Antibody variants against a Thermoprotei nucleotidyl transferase domain protein

The target is a polymerase nucleotidyl transferase domain-containing protein from Thermoprotei, possibly just one domain of it.

Target sequence: MAERIEYFNNWRKYAYEICASLKKVLQDVMVVVFGSVVSGNYVPSLSDIDILIVSDKVGGILWQAKMNLYILSELKSDITPFEFHYSNWKDYEEFYKEFFNPRVEIRC

The site is mostly helical, with aromatic F95, Y96 and F99 alongside charged K90, D91, E94 and E98. It also takes in helix residues I61 and Q64, strand residues H85 to S87, and loop residues F34, V58, N88 and F100.

The binder is an antibody Fv with this starting sequence: VH: QVQLVQSGAEVKKPGASVKVSCKAFGYTFTDYPMHWVRQAPGQGLEWVGWIHPGFGKARYAQKFQGRVTMTRDTSISTAYMELSRLRSDDTAVYYCARNNNTYLFGAMDYWGQGTMVTVSS VL: DIQMTQSPSSVSASVGDRVTIACQASQSISDDLNWYQQRPGKAPQLLIYKASTLQSGVPSRFSGSGSGTDFTLTINSLQPEDFATYYCQQSTKVPRTFGGGTKLEIK

Folding the sequences together gives this model.
């Protein structure tokens, strides 16, 4: 409970940390935060913090699972409210960008 | 393994609506975009639109904007296409087809058997 | 919209022949070009994606080439089951668009 509140109160900080960790292995990456945390309509005990990871190096389902574990390892936590989604740049520009509003784009 | 099974043939009058279903088997339905393509008798293939079943968001060809709605029910792995204000030139076989990867930029690797929609007065 | 032009619209050939079908896009689509086979009364089936990659289970007598605006499907040593209609399709932009089809008939 207290750990979830810390993530919601500081989601920008953690999004930057996630982006920096991903940059170590992907180089060309952007993190997009969207959903209830950005709009302010969230409940810390129930809501997720939605993270879209944008890179042309995104792989399939097994690769994404490994990347999720890498991120959690870098955050030094097994339990976080983050929900990770993946997209390449073209899919983001042509589809996800239209639907993810309000959003915060984090470049690192 | 991968299979798409569509609802049966429909006969409609001009001005009516039709809703075609497409049930997916053998893969994770929510991970792969689903296309809808139609073919008028003796004619070529025409893309109607697509839906991402995981997010439930769709894009349509301009020609169908305002008349088509694509939805899904993830609990039964089923996609739907509803076309309203039907006219005789909507007579066609309507296919659902799965994107061959989890991104938008792919081919249509598995197709449903098609649903004949006939619009006549 | 990206217009896809196929030629010829029909072709007659014999078993064992080599047939080439052309597809041209109205603007560059890189290698985002797919080929489908449709037998009479059946749904289309994917043959080739990304211009030249054979779909699993497709015989090696089928091949695709091209990039940008000009693409070719080649069928070497035609078999009886190859008499069908063939469609090209671009997956670069919304809407996805198909060529008009090429009907391959037995001579």
């Amino acid at each position: 409970m207290a750990e979830r509140i810390e993530y919601f109160n500081n989601w920008r900080k953690y999004a930057y940390e996630i982006c920096a960790s991903l940059k170590k292995v992907l180089q060309d990456v952007m993190v997009v935060v969207f959903g209830s945390v950005v709009s302010g309509n969230y409940v810390p005990s129930l809501s997720d913090i939605d993270i879209l990871i944008v890179s042309d190096k995104v792989g399939g389902i097994l690769w994404q699972a490994k990347m999720n574990l890498y991120i959690l390892s870098e955050l030094k936590s097994d339990i976080t409210p983050f929900e990770f989604h993946y997209s390449n740049w073209k899919d983001y520009e042509e589809f996800y960008k239209e639907f993810f509003n309000p959003r915060v784009e984090i470049r690192c | 393994q991968v299979q798409l099974v569509q609802s049966g043939a429909e006969v409609k009058k001009p001005g009516a609506s039709v809703k075609v279903s497409c049930k997916a088997f053998g893969y994770t339905f929510t991970d792969y975009p689903m296309h809808w393509v139609r073919q008028a008798p003796g004619q070529g293939l025409e893309w109607v639109g697509w839906i991402h079943p995981g997010f439930g968001k769709a894009r349509y060809a301009q020609k169908f904007q305002g008349r088509v709605t694509m939805t899904r029910d993830t609990s039964i792995s089923t996609a739907y296409m509803e076309l309203s204000r039907l006219r005789s030139d909507d007579t066609a076989v309507y296919y659902c087809a799965r994107n061959n990867n989890t991104y938008l930029f792919g081919a249509m690797d598995y197709w449903g058997q098609g649903t004949m929609v006939t619009v006549s007065s | 919209d990206i217009q896809m032009t196929q030629s010829p619209s029909s072709v007659s050939a014999s078993v064992g022949d080599r047939v080439t079908i052309a597809c041209q896009a109205s603007q560059s689509i890189s290698d985002d070009l797919n080929w489908y086979q449709q037998r009479p009364g059946k749904a289309p089936q994917l043959l080739i994606y990304k211009a030249s990659t054979l779909q699993s289970g497709v015989p090696s007598r089928f091949s695709g080439s091209g990039s940008g605006t000009d693409f070719t499907l080649t069928i070497n040593s035609l078999q009886p089951e190859d008499f069908a209609t063939y469609y090209c399709q671009q997956s670069t932009k919304v809407p996805r668009t198909f060529g008009g089809g090429t009907k391959l008939e037995i001579k």

Binder residues carry H: for the heavy chain or L: for the light chain, and unprefixed residues are the target's. Numbering is sequential along each chain and follows no antibody scheme. Every structure and effect described here comes from computer prediction, with nothing measured. Each design makes one swap in the incumbent, the best design so far.

The first design makes H:F105Y in CDR-H3, where the phenylalanine rests against K90, D91 and E94. The swap boosts predicted affinity, and this design becomes the incumbent. Tyrosine still leans on K90 and makes a hydrogen bond to E94. Its hydroxyl probably gives the carboxylate a partner while the ring covers the hydrocarbon part of the lysine.

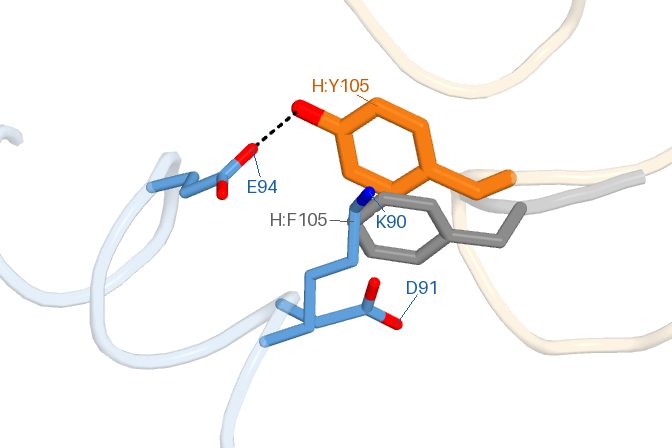
H:F105Y, with the old side chain in gray, the new one in orange, and target residues K90, D91 and E94 in blue. Each close-up shows one of several predicted models, with close polar atoms joined by dashes; only those that persist from model to model count as bonds in the text.

H:Y103R replaces a CDR-H3 tyrosine that lies against N88 and hydrogen-bonds to the V58 backbone. If it is introduced, binding is expected to weaken, so the incumbent stays. Arginine keeps the bond to V58 but gives up N88, which suggests that a flexible, charged side chain fits this surface less well.

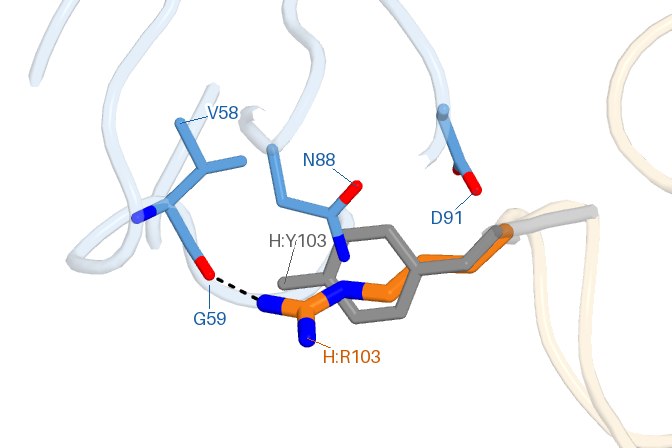
H:Y103R with target residues V58, G59, N88 and D91.

H:N101G removes a CDR-H3 side chain that has no consistent contact with the target. In predicted binding the variant is improved, and it becomes the incumbent, with H:F105Y retained. Glycine makes no lasting contact either, but H:H52 in CDR-H2 now rests on Y96. The effect may be indirect, with glycine's backbone freedom letting the loops settle differently.

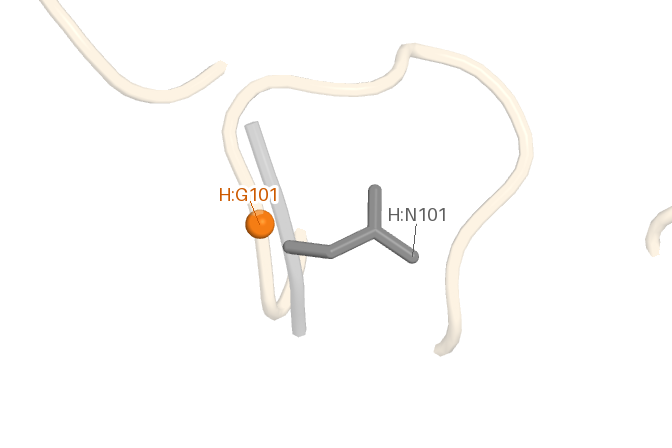
H:N101G, with no target residue near enough to be drawn.

H:T102L puts a larger, nonpolar side chain in place of the CDR-H3 threonine that touches I61. The swap severely compromises predicted affinity and is dropped. The variant cannot be placed reliably on the target, so no contacts explain the loss. Leucine may be too bulky here, or the loop may need threonine's hydroxyl.

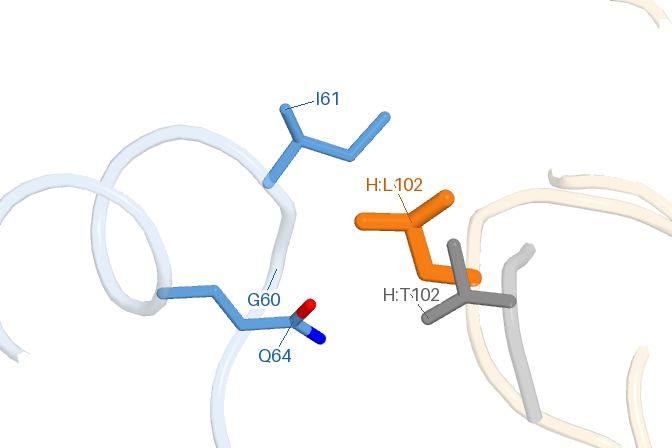
H:T102L laid onto the earlier design's pose, with target residues G60, I61 and Q64.

In CDR-H2, H:F55Q substitutes an amide for a ring that nestles among H85, Y96 and F100. With this swap, binding is expected to weaken greatly, and the incumbent is kept. The modelled complex has no dependable arrangement. A polar, flexible glutamine is probably a poor match for that cluster of rings.

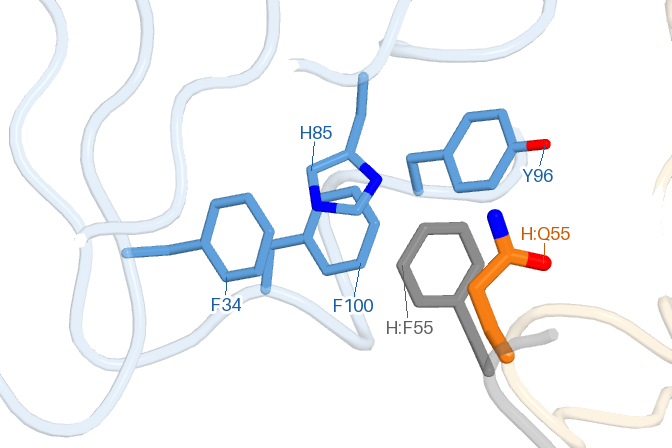
H:F55Q with target residues F34, H85, Y96 and F100.

H:Y103L replaces the tyrosine that, in the incumbent, touches V58 and N88 and hydrogen-bonds to the V58 backbone. Predicted binding is greatly improved, and the swap joins H:N101G/F105Y in the new incumbent. Leucine leaves V58 and sits against S87 and N88, while H:Y105 loses its packing against E94 but keeps the hydrogen bond. A compact, branched hydrophobe seems to fit beside the end of the strand well enough to outweigh the lost bond to V58.

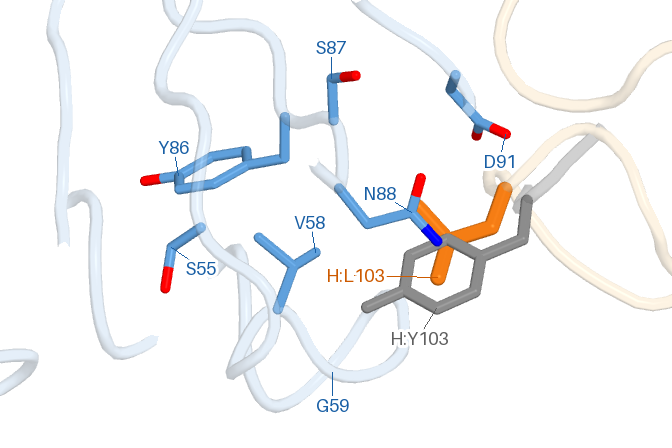
H:Y103L with nearby target residues, including V58, Y86, S87 and N88.

H:F55H puts a smaller, more polar ring where phenylalanine now meets F34, H85, Y96 and F100. The swap sharply reduces predicted affinity and is not kept. Histidine holds on to F100 alone, and nearby H:H52 loses its packing with F95 and Y96 and its hydrogen bond to Y96. Aromatic character by itself appears insufficient, with phenylalanine's size and hydrophobicity probably both contributing.

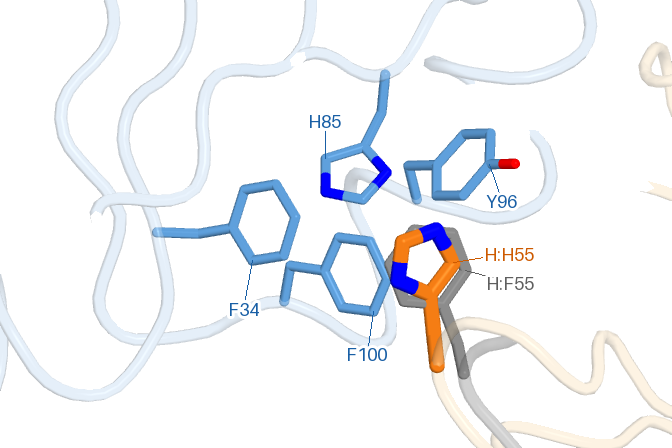
H:F55H with target residues F34, H85, Y96 and F100.

H:Y105R replaces the tyrosine that lies along K90 and bonds to E94. If arginine goes in, binding is predicted to weaken, and the incumbent stands. Arginine still touches K90 but brings a like charge close to it, and the E94 bond is gone. H:H52 also lets go of Y96, and H:L103 of N88. Repulsion and the missing bond probably share the cost.

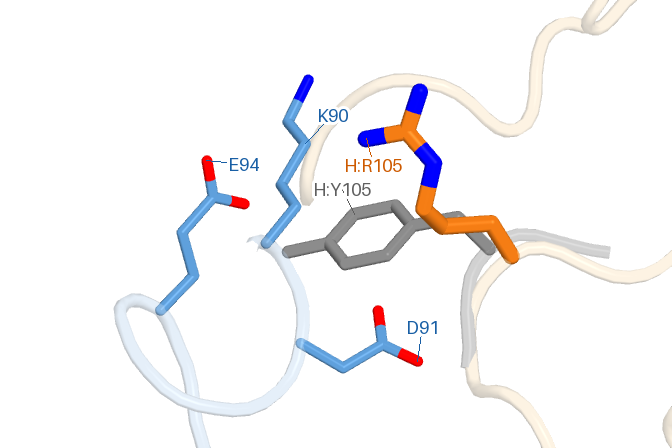
H:Y105R with target residues K90, D91 and E94.

H:L104R changes the CDR-H3 leucine that sits against D91, F95 and Y96 and hydrogen-bonds to D91 through its own backbone. In modelled binding the variant is badly impaired, and it is set aside. No trustworthy placement on the target emerges. Although D91 offers an opposite charge, a long, charged side chain probably cannot stand in for leucine against the aromatic rings.

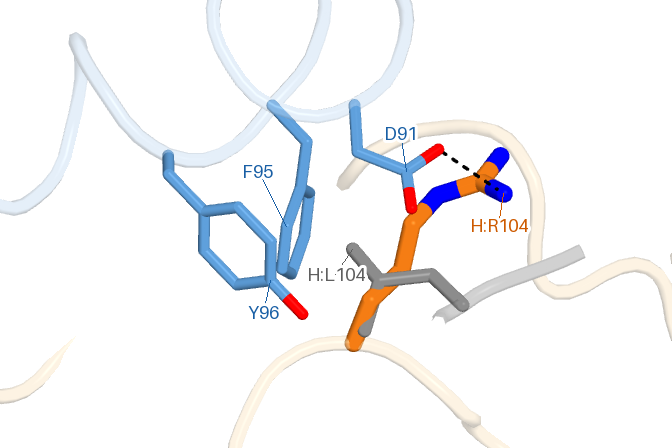
H:L104R with target residues D91, F95 and Y96.

H:Y105Q puts a neutral amide in place of the tyrosine that contacts K90 and E94. The swap lowers predicted affinity, so tyrosine stays. Glutamine reaches K90 but makes no bond to E94. Elsewhere, H:H52 loses its bond to Y96, H:K57 comes off F95, and H:L104 comes off Y96. The rigid ring may be what holds a hydrogen-bond donor in position for E94.

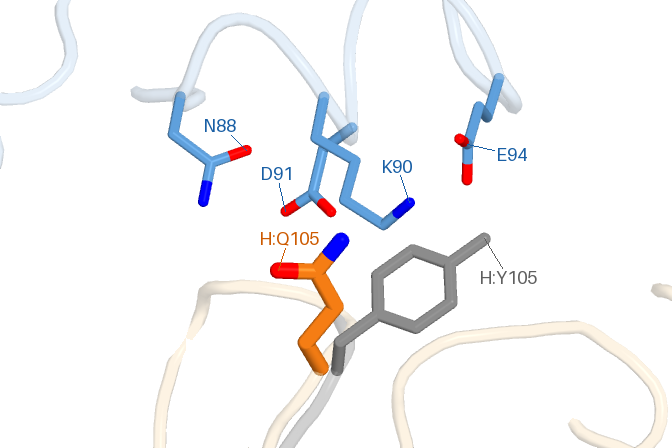
H:Y105Q with target residues N88, K90, D91 and E94.

H:L103G removes the side chain that rests on S87 and N88. With glycine there, binding is expected to be much weaker, and the incumbent is unchanged. Only a glancing contact with D91 remains. Lost packing is the likely cause, perhaps together with a looser loop.

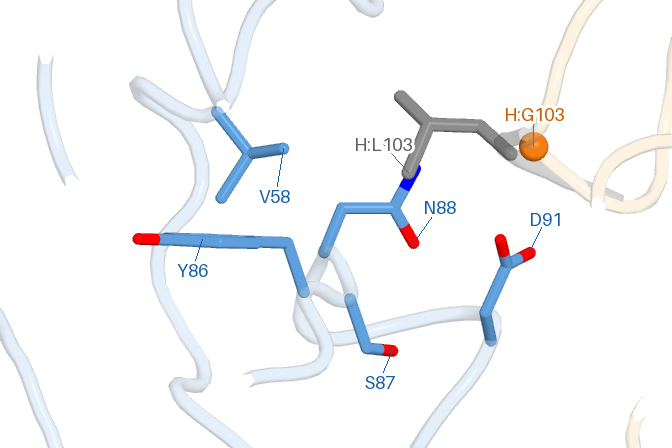
H:L103G with target residues V58, Y86, S87, N88 and D91.

In CDR-H1, H:Y32F takes the hydroxyl off a tyrosine that leans on I61. Predicted binding is about the same, and the swap is not carried forward. Phenylalanine also rests on I61, so the ring appears to supply this contact with little help from the hydroxyl.

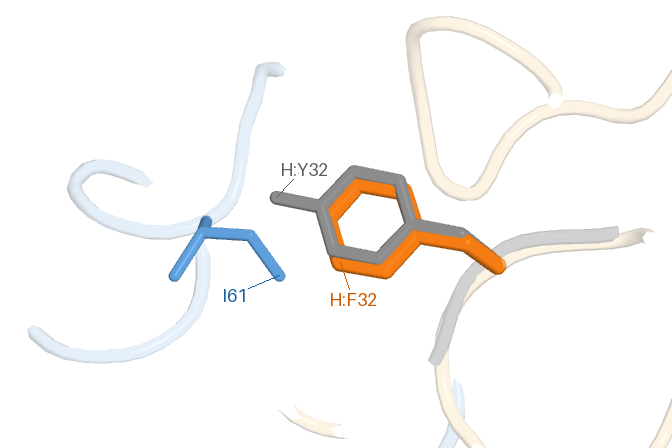
H:Y32F with target residue I61.

H:F55N places a short amide where phenylalanine contacts F34, H85, Y96 and F100. The swap costs a great deal of predicted affinity and is dropped. Asparagine touches only F100. Taken with glutamine and histidine, this suggests that the aromatic cluster needs a broad, nonpolar partner.

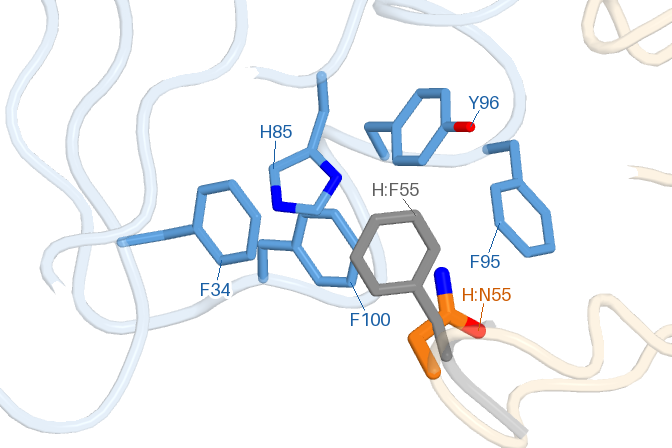
H:F55N with target residues F34, H85, F95, Y96 and F100.

H:R59Y replaces a CDR-H2 arginine that lies across F95 and F99 and forms a salt bridge with E98. If it is introduced, binding is predicted to weaken, so arginine is retained. Tyrosine merely grazes F95 and E98, and H:H52 loses its bond to Y96. Arginine probably suits this spot because it can both cover the rings and pair with the acid.

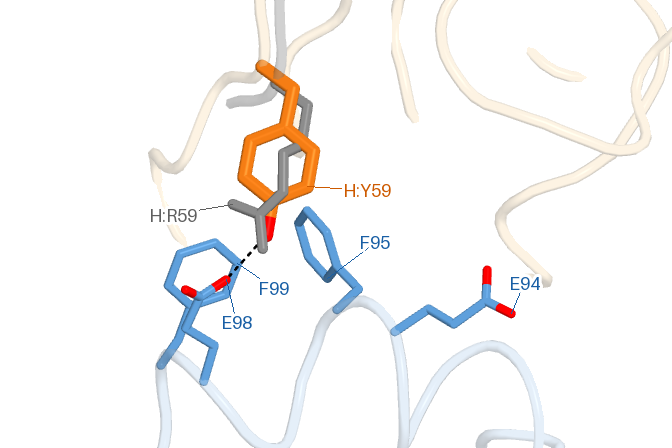
H:R59Y with target residues E94, F95, E98 and F99.

H:L103S trades the leucine on S87 and N88 for a small polar residue. In predicted binding the variant is impaired, and the incumbent holds. Serine only brushes N88 and D91. Like glycine, it seems too small to fill the space leucine occupies.

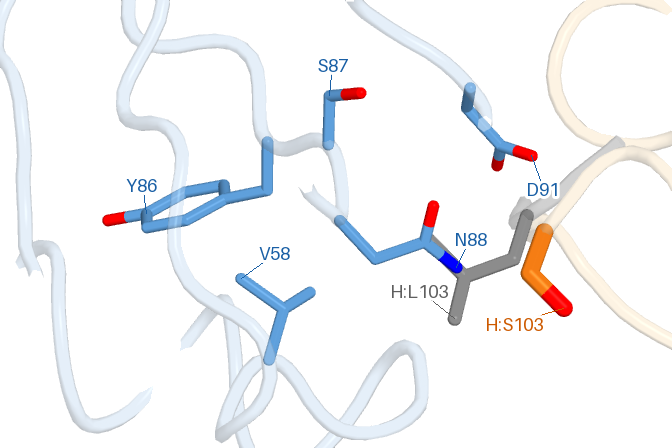
H:L103S with target residues V58, Y86, S87, N88 and D91.

H:L104Y puts a large ring where leucine meets D91, F95 and Y96. The swap heavily compromises predicted affinity and is not kept. The variant's position on the target is too uncertain for contacts to be read. Since arginine fares similarly, the space may not accept anything longer or more polar than leucine.

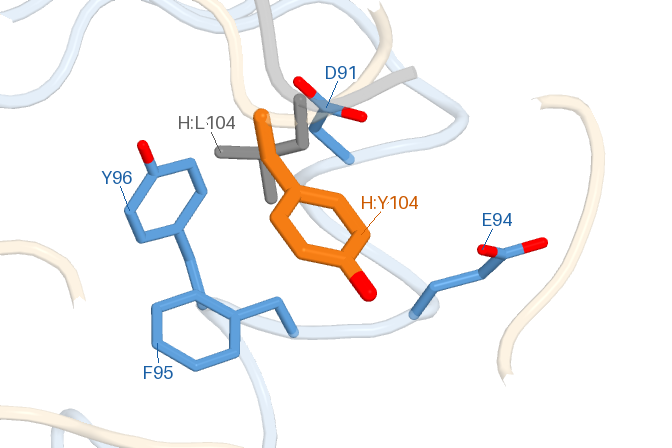
H:L104Y with target residues D91, E94, F95 and Y96.

H:Y105K substitutes a flexible amine for the tyrosine that touches K90 and bonds to E94. With lysine in place, binding is expected to weaken sharply, and the incumbent remains. No reliable bound arrangement is found. Repulsion from K90 is plausible, though contacts cannot show why the loss is larger than with arginine.

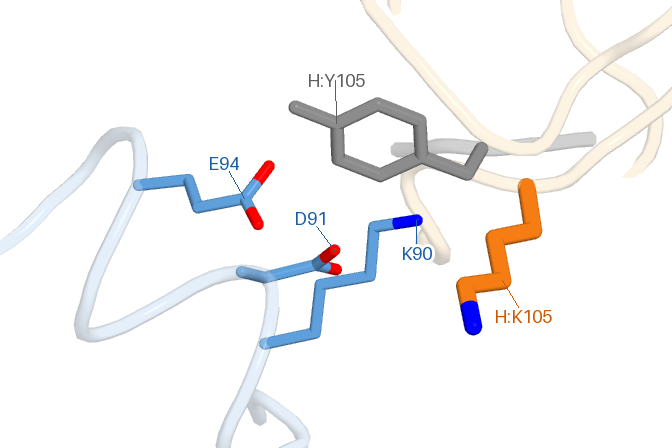
H:Y105K laid onto the earlier design's pose, with target residues K90, D91 and E94.

H:Y105G removes both the ring that lies on K90 and the hydroxyl that bonds to E94. Modelled binding is impaired, and the swap is dropped. Glycine makes only faint contact with D91, and H:R59 slips off F99. Having no side chain costs less than having lysine, which suggests that lysine does harm beyond removing tyrosine's contacts.

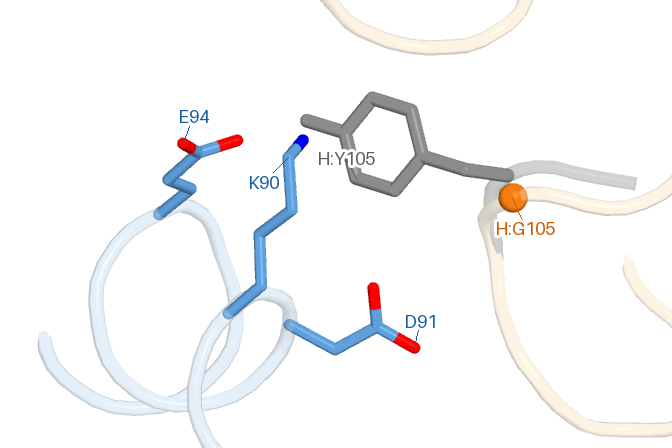
H:Y105G with target residues K90, D91 and E94.

The best design overall is H:N101G/Y103L/F105Y. It is predicted to bind far better than the starting design, and its interface is modelled with confidence.

Final sequence: VH: QVQLVQSGAEVKKPGASVKVSCKAFGYTFTDYPMHWVRQAPGQGLEWVGWIHPGFGKARYAQKFQGRVTMTRDTSISTAYMELSRLRSDDTAVYYCARNNGTLLYGAMDYWGQGTMVTVSS VL: DIQMTQSPSSVSASVGDRVTIACQASQSISDDLNWYQQRPGKAPQLLIYKASTLQSGVPSRFSGSGSGTDFTLTINSLQPEDFATYYCQQSTKVPRTFGGGTKLEIK

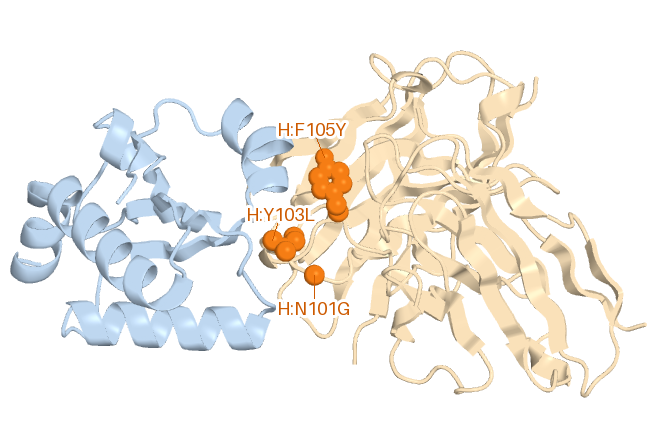
The whole final complex, with the target in pale blue, the binder in pale orange, and the side chains that differ from the start as orange spheres.

The predictions favor a binder that covers the target's aromatic patch with well-fitted nonpolar side chains: phenylalanine at H:55 against F34, H85, Y96 and F100, and leucine at H:104 against F95 and Y96. Around that core they favor leucine at H:103 on S87 and N88, tyrosine at H:105 to span K90 and E94, and arginine at H:59 to pair with E98. Threonine at H:102 touches I61 and bonds to Q64, glycine is preferred to asparagine at H:101, and either tyrosine or phenylalanine serves at H:32. H:W50, H:H52 and H:K57 add packing around F95, and the L:T92 backbone bonds to K90, though no swap tests these positions.

The predictions disfavor polar replacements at H:55, longer or charged side chains at H:104, leucine at H:102, very small or positively charged residues at H:103, and tyrosine in place of the salt bridge at H:59. At H:105 they disfavor losing the ring or placing a positive charge beside K90, even with acidic residues close by.